The target is a bacterial macro domain-containing protein.

Target sequence: MDRVINKTKLSLLQGDITRQSTDAIVNAANSSLMGGGGVDGTIHRAGGPAILEECKQIVSRQGRLPTGEAVITTGGNLKARHVIHTVGPVWHGGQSGEPELLASAYRQSLRVTVANDLKSVSFPSLSTGAYGYPVGLAAAVALETVIDFLHQQESLEEVVFVLFDDATYQKYTQALEALLPETG

Starting minibinder: MSLLLEFFEEQASPEAQAYMKRHYETEGGDLEAVIEMYKDDEEAQEMQILDLVEQPEELNKDAYERYLASQ

Folding the sequences together gives this model.
């Protein structure tokens, strides 16, 4: 499923983000940048040790990565040239600033993409795995944030949401249809 | 025995083990592959254990307290 916003193709697909050939892929990281489960573990495994080595250098210089922030590393052995690591919020019921922090994670990842002259980026569904953010709510925040960003810039050619399973994919398609209905 | 494997097998209750497998194996992850990948990196293993205990489910706090007591 796709839409064109401004000059950018926004796509939803079900698949494995580590196989993407966009200029960057986004990692659902934790603040330590030291790896974990889910997509984080899969990215580090597919990309090899250079990614973790750069993550350690970043933490050594600037400390832990705050929730809602993003940093860039090499892609190592991935097809993508870079990994953008971002920290989404842990879900605590929705009254602790989680929507704003999730939006910030998407926005900062896009800003880092543009700042590094990259033209394409692939996202997982941030915070909806181990961090427990309800998928339908997260999809709405993610798509609103990305669509708003894409209206304000012209350098990105492609943004892809790579969604691991069918349930997540269906929630994202429902949210995208609600935000950008196919109208005559 | 690596720190992450010791935490999983020796300190976590059966309920915490189930949560940890779900946590690591979400979205196609593989807990055994993660344990092997980080086996020689104690810093990464300690940070991953700390991340588990900061989760909203309190099952891992008891396992972490037992892990600390065993050091």
């Amino acid at each position: 499923m796709d839409r064109v916003i401004n000059k950018t193709k926004l796509s939803l697909l079900q698949g494995d983000i580590t196989r993407q050939s966009t200029d960057a892929i986004v990692n659902a990281a934790n603040s330590s940048l030291m790896g974990g489960g889910g997509v984080d573990g899969t990215i580090h495994r597919a990309g090899g040790p250079a990614i973790l080595e750069e993550c350690k250098q970043i933490v050594s210089r600037q400390g832990r990565l705050p929730t809602g922030e993003a940093v860039i590393t090499t892609g190592g052995n991935l097809k993508a040239r870079h990994v953008i690591h971002t920290v989404g919020p842990v879900w605590h019921g929705g009254q602790s600033g989680e929507p704003e922090l999730l939006a910030s994670a998407y926005r900062q990842s896009l800003r880092v993409t543009v700042a590094n002259d990259l033209k394409s980026v692939s996202f997982p569904s941030l915070s909806t795995g181990a961090y427990g953010y309800p998928v339908g709510l997260a999809a709405a925040v993610a798509l609103e944030t990305v669509i708003d960003f894409l209206h304000q810039q012209e350098s990105l050619e492609e943004v892809v949401f790579v969604l691991f399973d069918d349930a997540t994919y269906q929630k994202y398609t429902q949210a995208l249809e609600a935000l950008l209905p196919e109208t005559g | 025995m690596s720190l992450l494997l010791e935490f999983f097998e020796e300190q976590a209750s059966p309920e915490a083990q189930a949560y940890m497998k779900r946590h690591y194996e979400t979205e196609g992850g593989d807990l055994e592959a993660v344990i092997e990948m980080y086996k020689d990196d104690e810093e990464a293993q300690e940070m991953q254990i700390l991340d588990l205990v900061e989760q909203p489910e309190e099952l891992n706090k008891d396992a972490y307290e037992r892990y600390l007591a065993s050091q």

Every structure and binding outcome described here comes from computation, not from experiment.

Trial 1 makes E43V/E54R in the starting design, our initial reference, and is predicted to weaken binding. The binder's Glu43 forms a salt bridge with target Lys56, which valine cannot keep. Glu54 only grazes target Arg64, but an arginine there brings two positive charges together. Either change could be responsible.

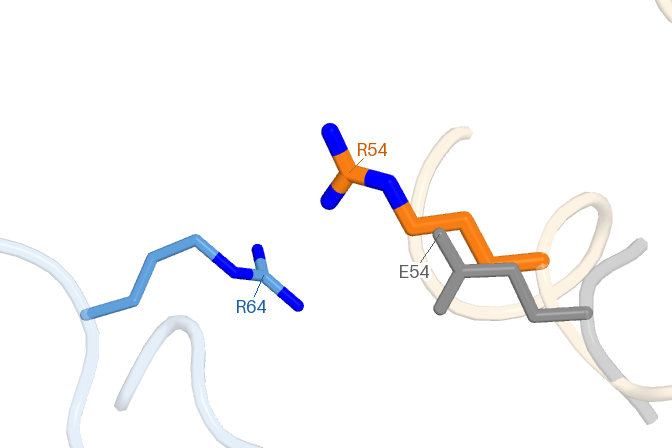
E54R beside target Arg64, with the old side chain gray, the new one orange and target residues blue. In every panel, a dashed line is a polar contact in that particular model; the discussion ignores those that don't recur across predictions.

Trial 2, D41E, is predicted to be severely damaging. The binder's loop residue Asp41 also pairs with target Lys56. Glutamate keeps the charge and adds just one methylene, yet the binder can no longer be placed reliably. Reach may matter here as well as charge.

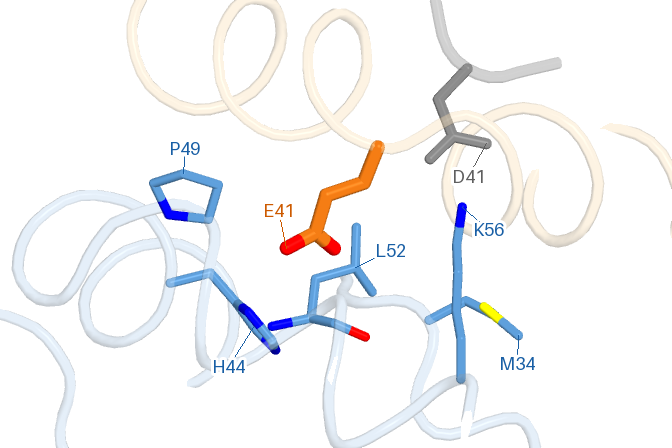
D41E overlaid on the reference pose, near target Met34, Leu52 and Lys56.

In trial 3, Y24Q/D51S is predicted to weaken binding greatly. The binder's Tyr24, in helix 2, lies against target Gly36 and Gly37 and makes a backbone hydrogen bond with Gly38, while Asp51 in helix 4 rests against target Asn30. Glycines expose a flat stretch of backbone that a ring may cover better than glutamine, but the variant's pose is too uncertain to show this.

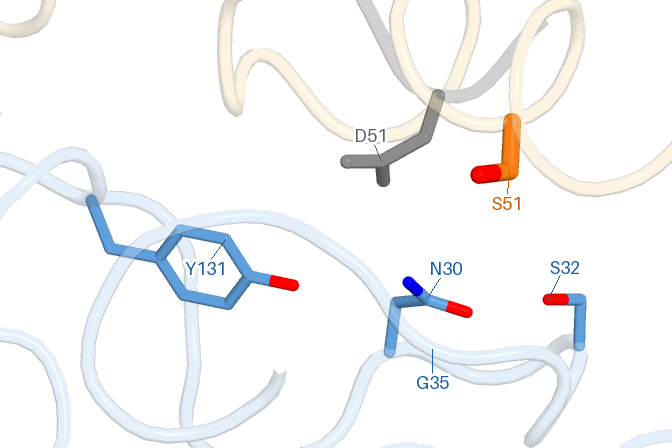
D51S with target Asn30, Ser32, Gly35 and Tyr131.

Trial 4 introduces D30W, and the prediction is heavy damage. The binder's loop residue Asp30 only brushes target Arg45. Tryptophan removes a favorable charge and adds considerable bulk, either of which might explain why no dependable pose emerges.

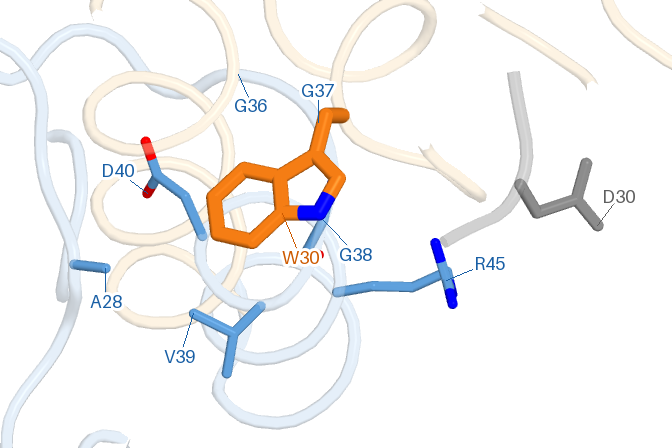
D30W superposed on the reference pose, near target Gly36 through Asp40 and Arg45.

With G28V/Q48F/P56H, trial 5 is predicted to bind much more weakly. The binder's Gly28 sits in a loop skimming target Thr42, Arg45 and Phe164, and Pro56 touches target Val90. Binder Gln48, in helix 4, hydrogen-bonds to the backbone of target Met34 and lies along Gly35 and Gly36. Phenylalanine's side chain cannot make that bond, but with three substitutions and an unresolved pose, the blame cannot be assigned.

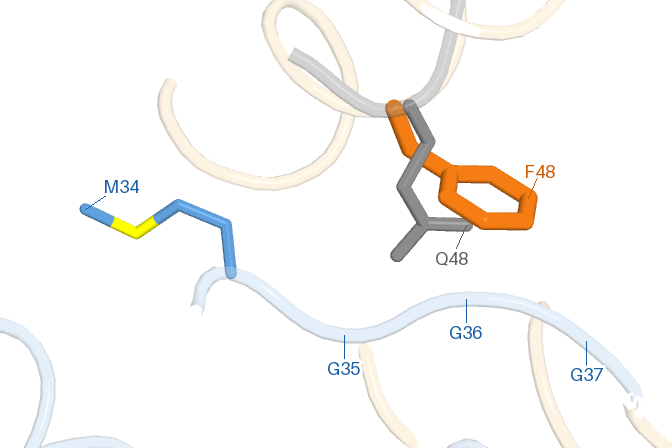
Q48F overlaid on the reference pose, beside target Met34 through Gly37.

Trial 6, M37F/Q48T/D51T, is also predicted to be highly damaging. The binder's Met37, in helix 3, nestles against target His44 and Arg45. Threonine at 48 may be too short to reach the target's Met34 backbone, and at 51 it removes the carboxylate beside target Asn30. No trustworthy complex is available to check these ideas.

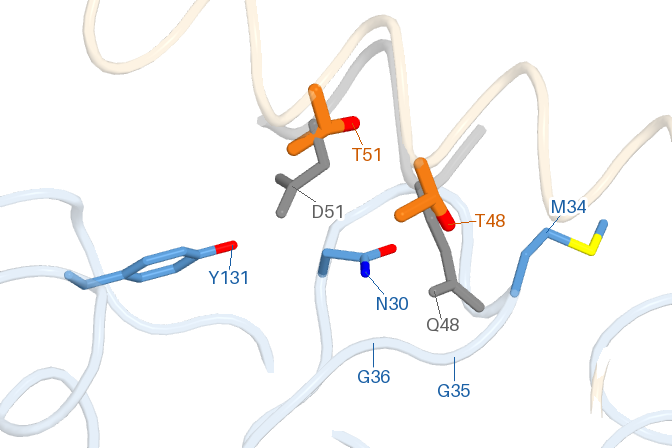
D51T and Q48T on the reference pose, with target Asn30, Met34, Gly35, Gly36 and Tyr131.

Trial 7 makes H23Y/T26S and is predicted to strengthen binding. The binder's His23, in helix 2, leans on target Ala130. Tyrosine keeps that contact, spreads over Gly36 and Gly37, and hydrogen-bonds to Asn30 and the Gly37 backbone. It also takes over the backbone bond to Gly38 from binder Tyr24. Where Thr26 made only glancing contacts, Ser26 hydrogen-bonds to the target's Gly38 backbone. Both substitutions could contribute, and both enter the reference.

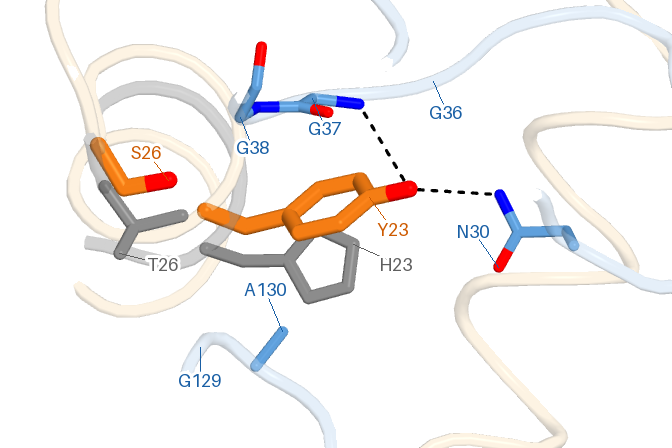
H23Y and T26S among target Asn30, Gly36, Gly37, Gly38, Gly129 and Ala130.

In trial 8, D41G/E43D is predicted to weaken binding sharply. Both binder partners of target Lys56 change: one loses its side chain and the other is shortened. The pose becomes unreliable, perhaps because neither salt bridge can form as before.

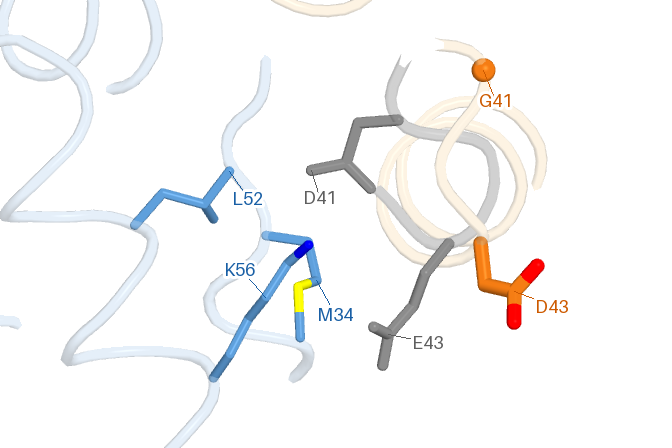
E43D and D41G on the reference pose, near target Met34, Leu52 and Lys56.

Severe damage is predicted for trial 9, Y24R/E43Q/A44S. The binder gives up the Tyr24 ring over target Gly36 and Gly37 and the Glu43 charge facing Lys56, while Ala44, in marginal contact with target Met34 and Leu52, turns polar. The complex is too poorly defined to separate these effects.

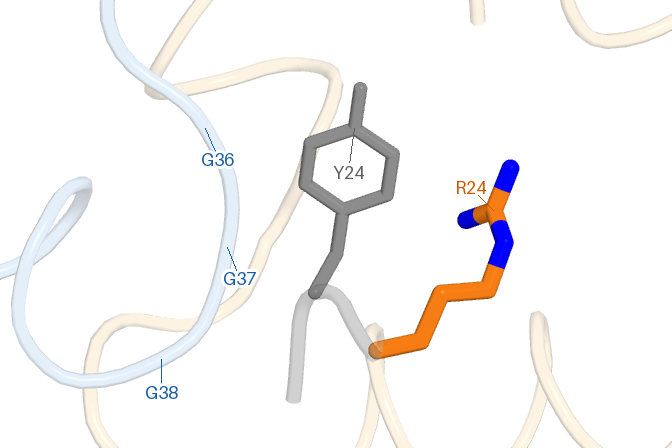
Y24R overlaid on the reference pose, beside target Gly36, Gly37 and Gly38.

Trial 10, Y24L/E27W, is predicted to weaken binding considerably. Leucine keeps binder position 24 hydrophobic but lacks a flat face. The binder's loop residue Glu27 contacts target Gly38 and Phe164 and hydrogen-bonds to the Val39 backbone, where tryptophan may be too large. Again the binder finds no convincing placement.

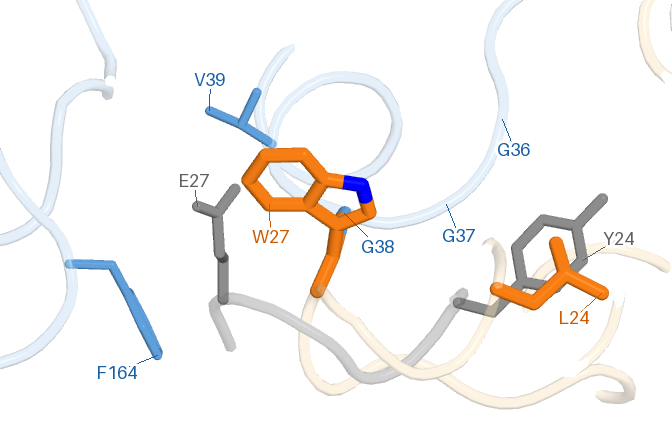
E27W and Y24L with target Gly36 through Val39 and Phe164.

Trial 11 combines Y23F/A33S/M37F and is predicted to be damaging. The binder's Phe23 retains only the contact with target Ala130, losing the hydrogen bonds and the coverage of the glycines, which suggests that the tyrosine hydroxyl holds the ring in place. In helix 3, Ser33 meets target Arg45 more loosely than alanine did, whereas Phe37 keeps methionine's contacts with His44 and Arg45. Position 23 is the likeliest cause, though it is not isolated.

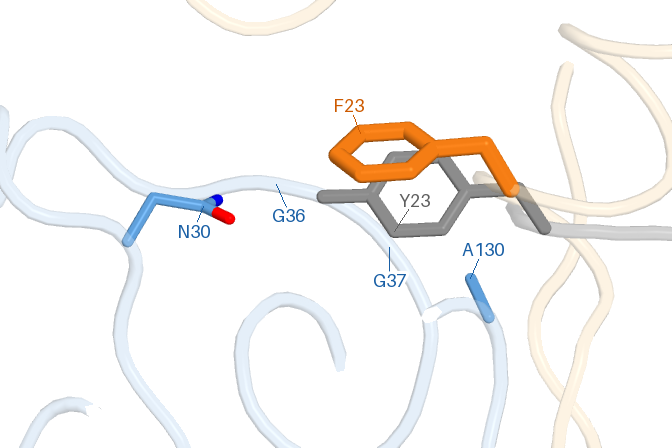
Y23F with target Asn30, Gly36, Gly37 and Ala130.

For trial 12, E43Q/A44V/Q48E, the prediction is far weaker binding. These helix 4 substitutions neutralize a partner of target Lys56, enlarge the residue near target Met34 and Leu52, and replace the Gln48 amide with a carboxylate, which cannot donate a hydrogen bond to the target's backbone. Any might matter, since the resulting pose is uncertain.

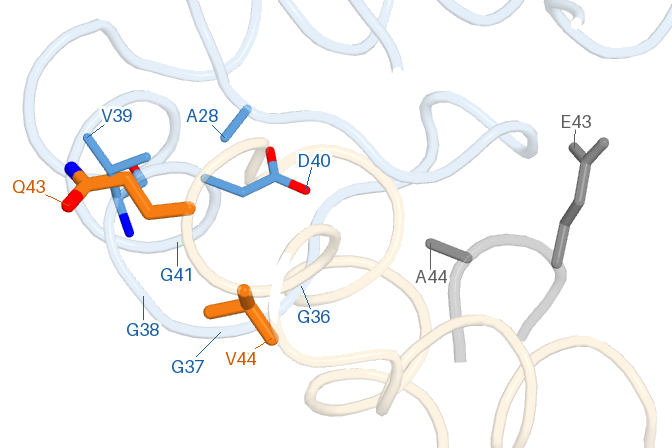
E43Q and A44V superposed on the reference pose, with target Ala28 and Gly36 through Gly41.

Trial 13, E9K/Q11Y/E25D, is predicted to be advantageous. Binder positions 9 and 11 in helix 1 and 25 in helix 2 make no lasting contact with the target before or after, so the contacts do not explain the gain. All three substitutions are carried into the reference.

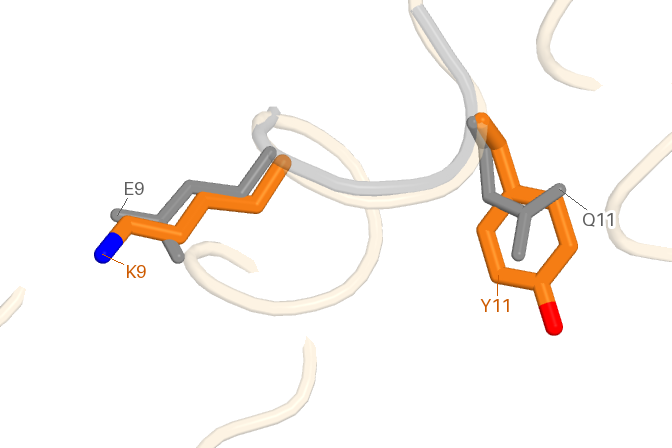
E9K and Q11Y, with no target residue near enough to draw.

Trial 14 makes Q48L alone, which is predicted to weaken binding greatly. The binder's Leu48 touches target Met34 and Gly35 but loses the Gly36 contact and the hydrogen bond to the Met34 backbone. Binder Tyr38 picks up a bond to that backbone, while the salt bridge from Glu43 to target Lys56 disappears. Glutamine's length and amide probably help seat helix 4, consistent with the earlier phenylalanine, threonine and glutamate variants.

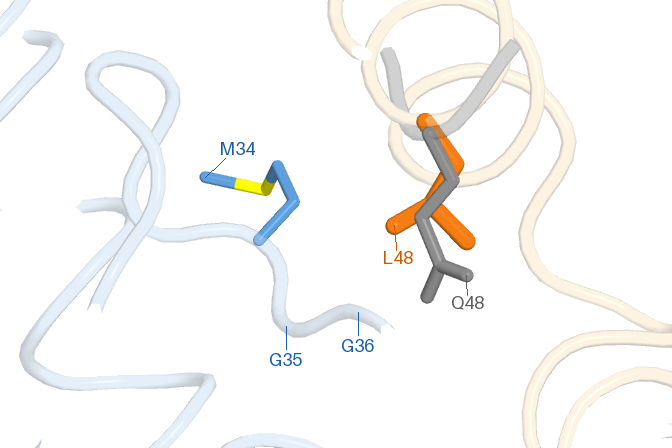
Q48L beside target Met34, Gly35 and Gly36.

In trial 15, Y23L is predicted to be strongly damaging. The binder's Leu23 keeps the contact with target Ala130 and the backbone bond to Gly38, but loses the bonds to Asn30 and Gly37 and the coverage of Gly36 and Gly37. Binder Tyr24 regains its backbone bond to target Gly38, while Glu27 loses touch with that glycine. Taken with the histidine and phenylalanine variants, this argues for a ring tipped with a hydroxyl.

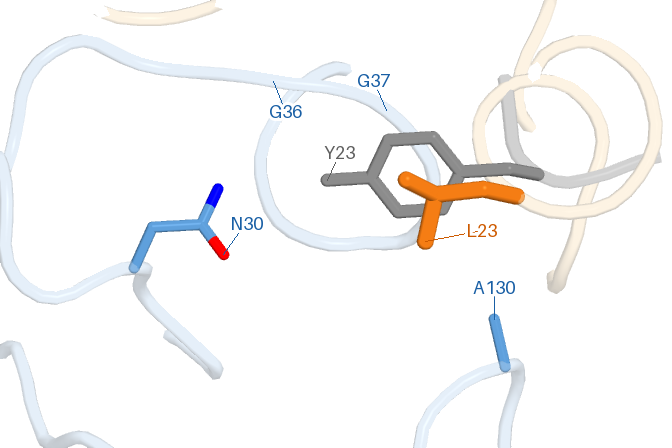
Y23L with target Asn30, Gly36, Gly37 and Ala130.

Trial 16, P56F, is predicted to strengthen binding. The binder's loop residue Pro56 touches target Val90, whereas phenylalanine has no persistent target contact. Elsewhere, binder Tyr19 now meets target Ala130, and Gln55 hydrogen-bonds to target Asn30. The benefit therefore seems indirect, perhaps through a resettling of the loop. Phe56 joins the reference.

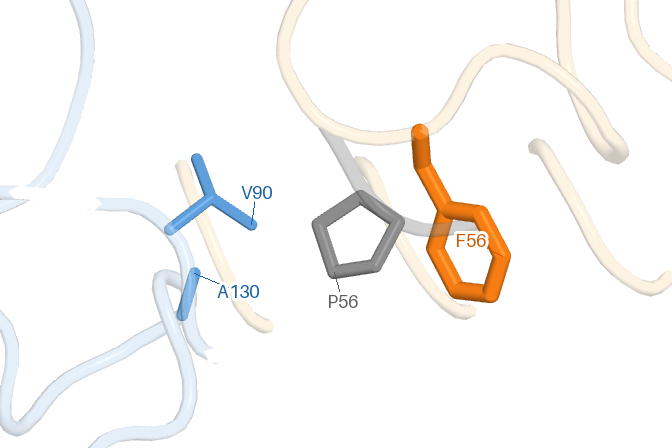
P56F with target Val90 and Ala130.

Trial 17, L5K, is predicted to be tolerated, with essentially no change. Neither side chain engages the target from this helix 1 position of the binder, and the reference keeps Leu5.

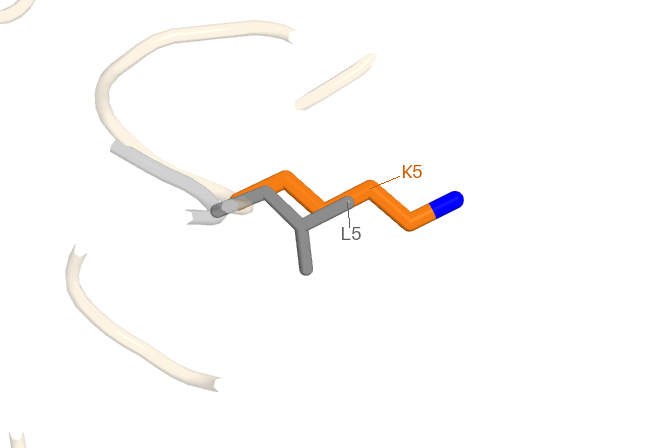
L5K, with no target residue close enough to be shown.

The best design overall is the one from trial 16, carrying E9K/Q11Y/H23Y/E25D/T26S/P56F. It has a confidently modelled interface and is predicted to bind far better than the starting design.

Final sequence: MSLLLEFFKEYASPEAQAYMKRYYDSEGGDLEAVIEMYKDDEEAQEMQILDLVEQFEELNKDAYERYLASQ

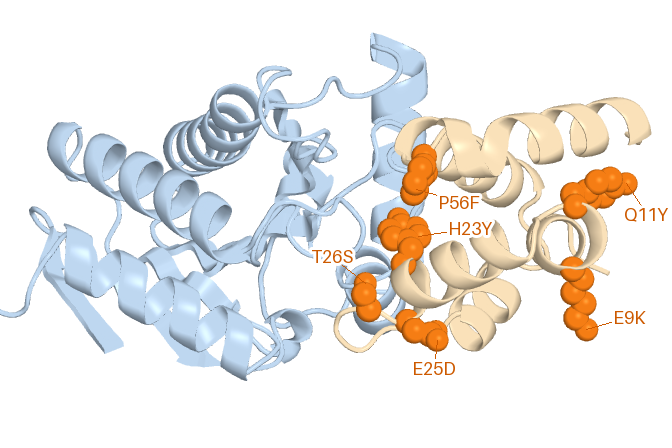
The final complex, with the target pale blue, the binder pale orange and side chains that differ from the start as orange spheres.

The predictions favor a binder that covers the target's glycine-rich loop, Met34 through Gly38, and hydrogen-bonds to its exposed backbone. The clearest preferences are tyrosine at binder position 23, which also reaches target Asn30, and glutamine at 48. Leucine at either is predicted to cost a great deal. Tyr24 appears to add a useful second ring, although it is only ever replaced alongside other residues.

Around this center, the predictions favor acidic side chains facing the target's basic ones: Asp41 and Glu43 toward Lys56, and Glu54 toward Arg64, which it pairs with in the final model. Binder Ala33, Met37, Tyr38 and Met47 supply packing against target Arg45, His44, Leu52 and Met34, respectively, while Asp51 and Gln55 make polar contacts around target Ser32 and Asn30. Phenylalanine is preferred to proline at binder position 56, apparently indirectly. The changes to avoid, on these predictions, are lengthening Asp41, putting tryptophan at 30, and trading the hydrogen-bonding groups at 23 and 48 for purely hydrophobic ones. More tentatively, the same goes for stripping the acids near target Lys56 or placing a positive charge beside target Arg64.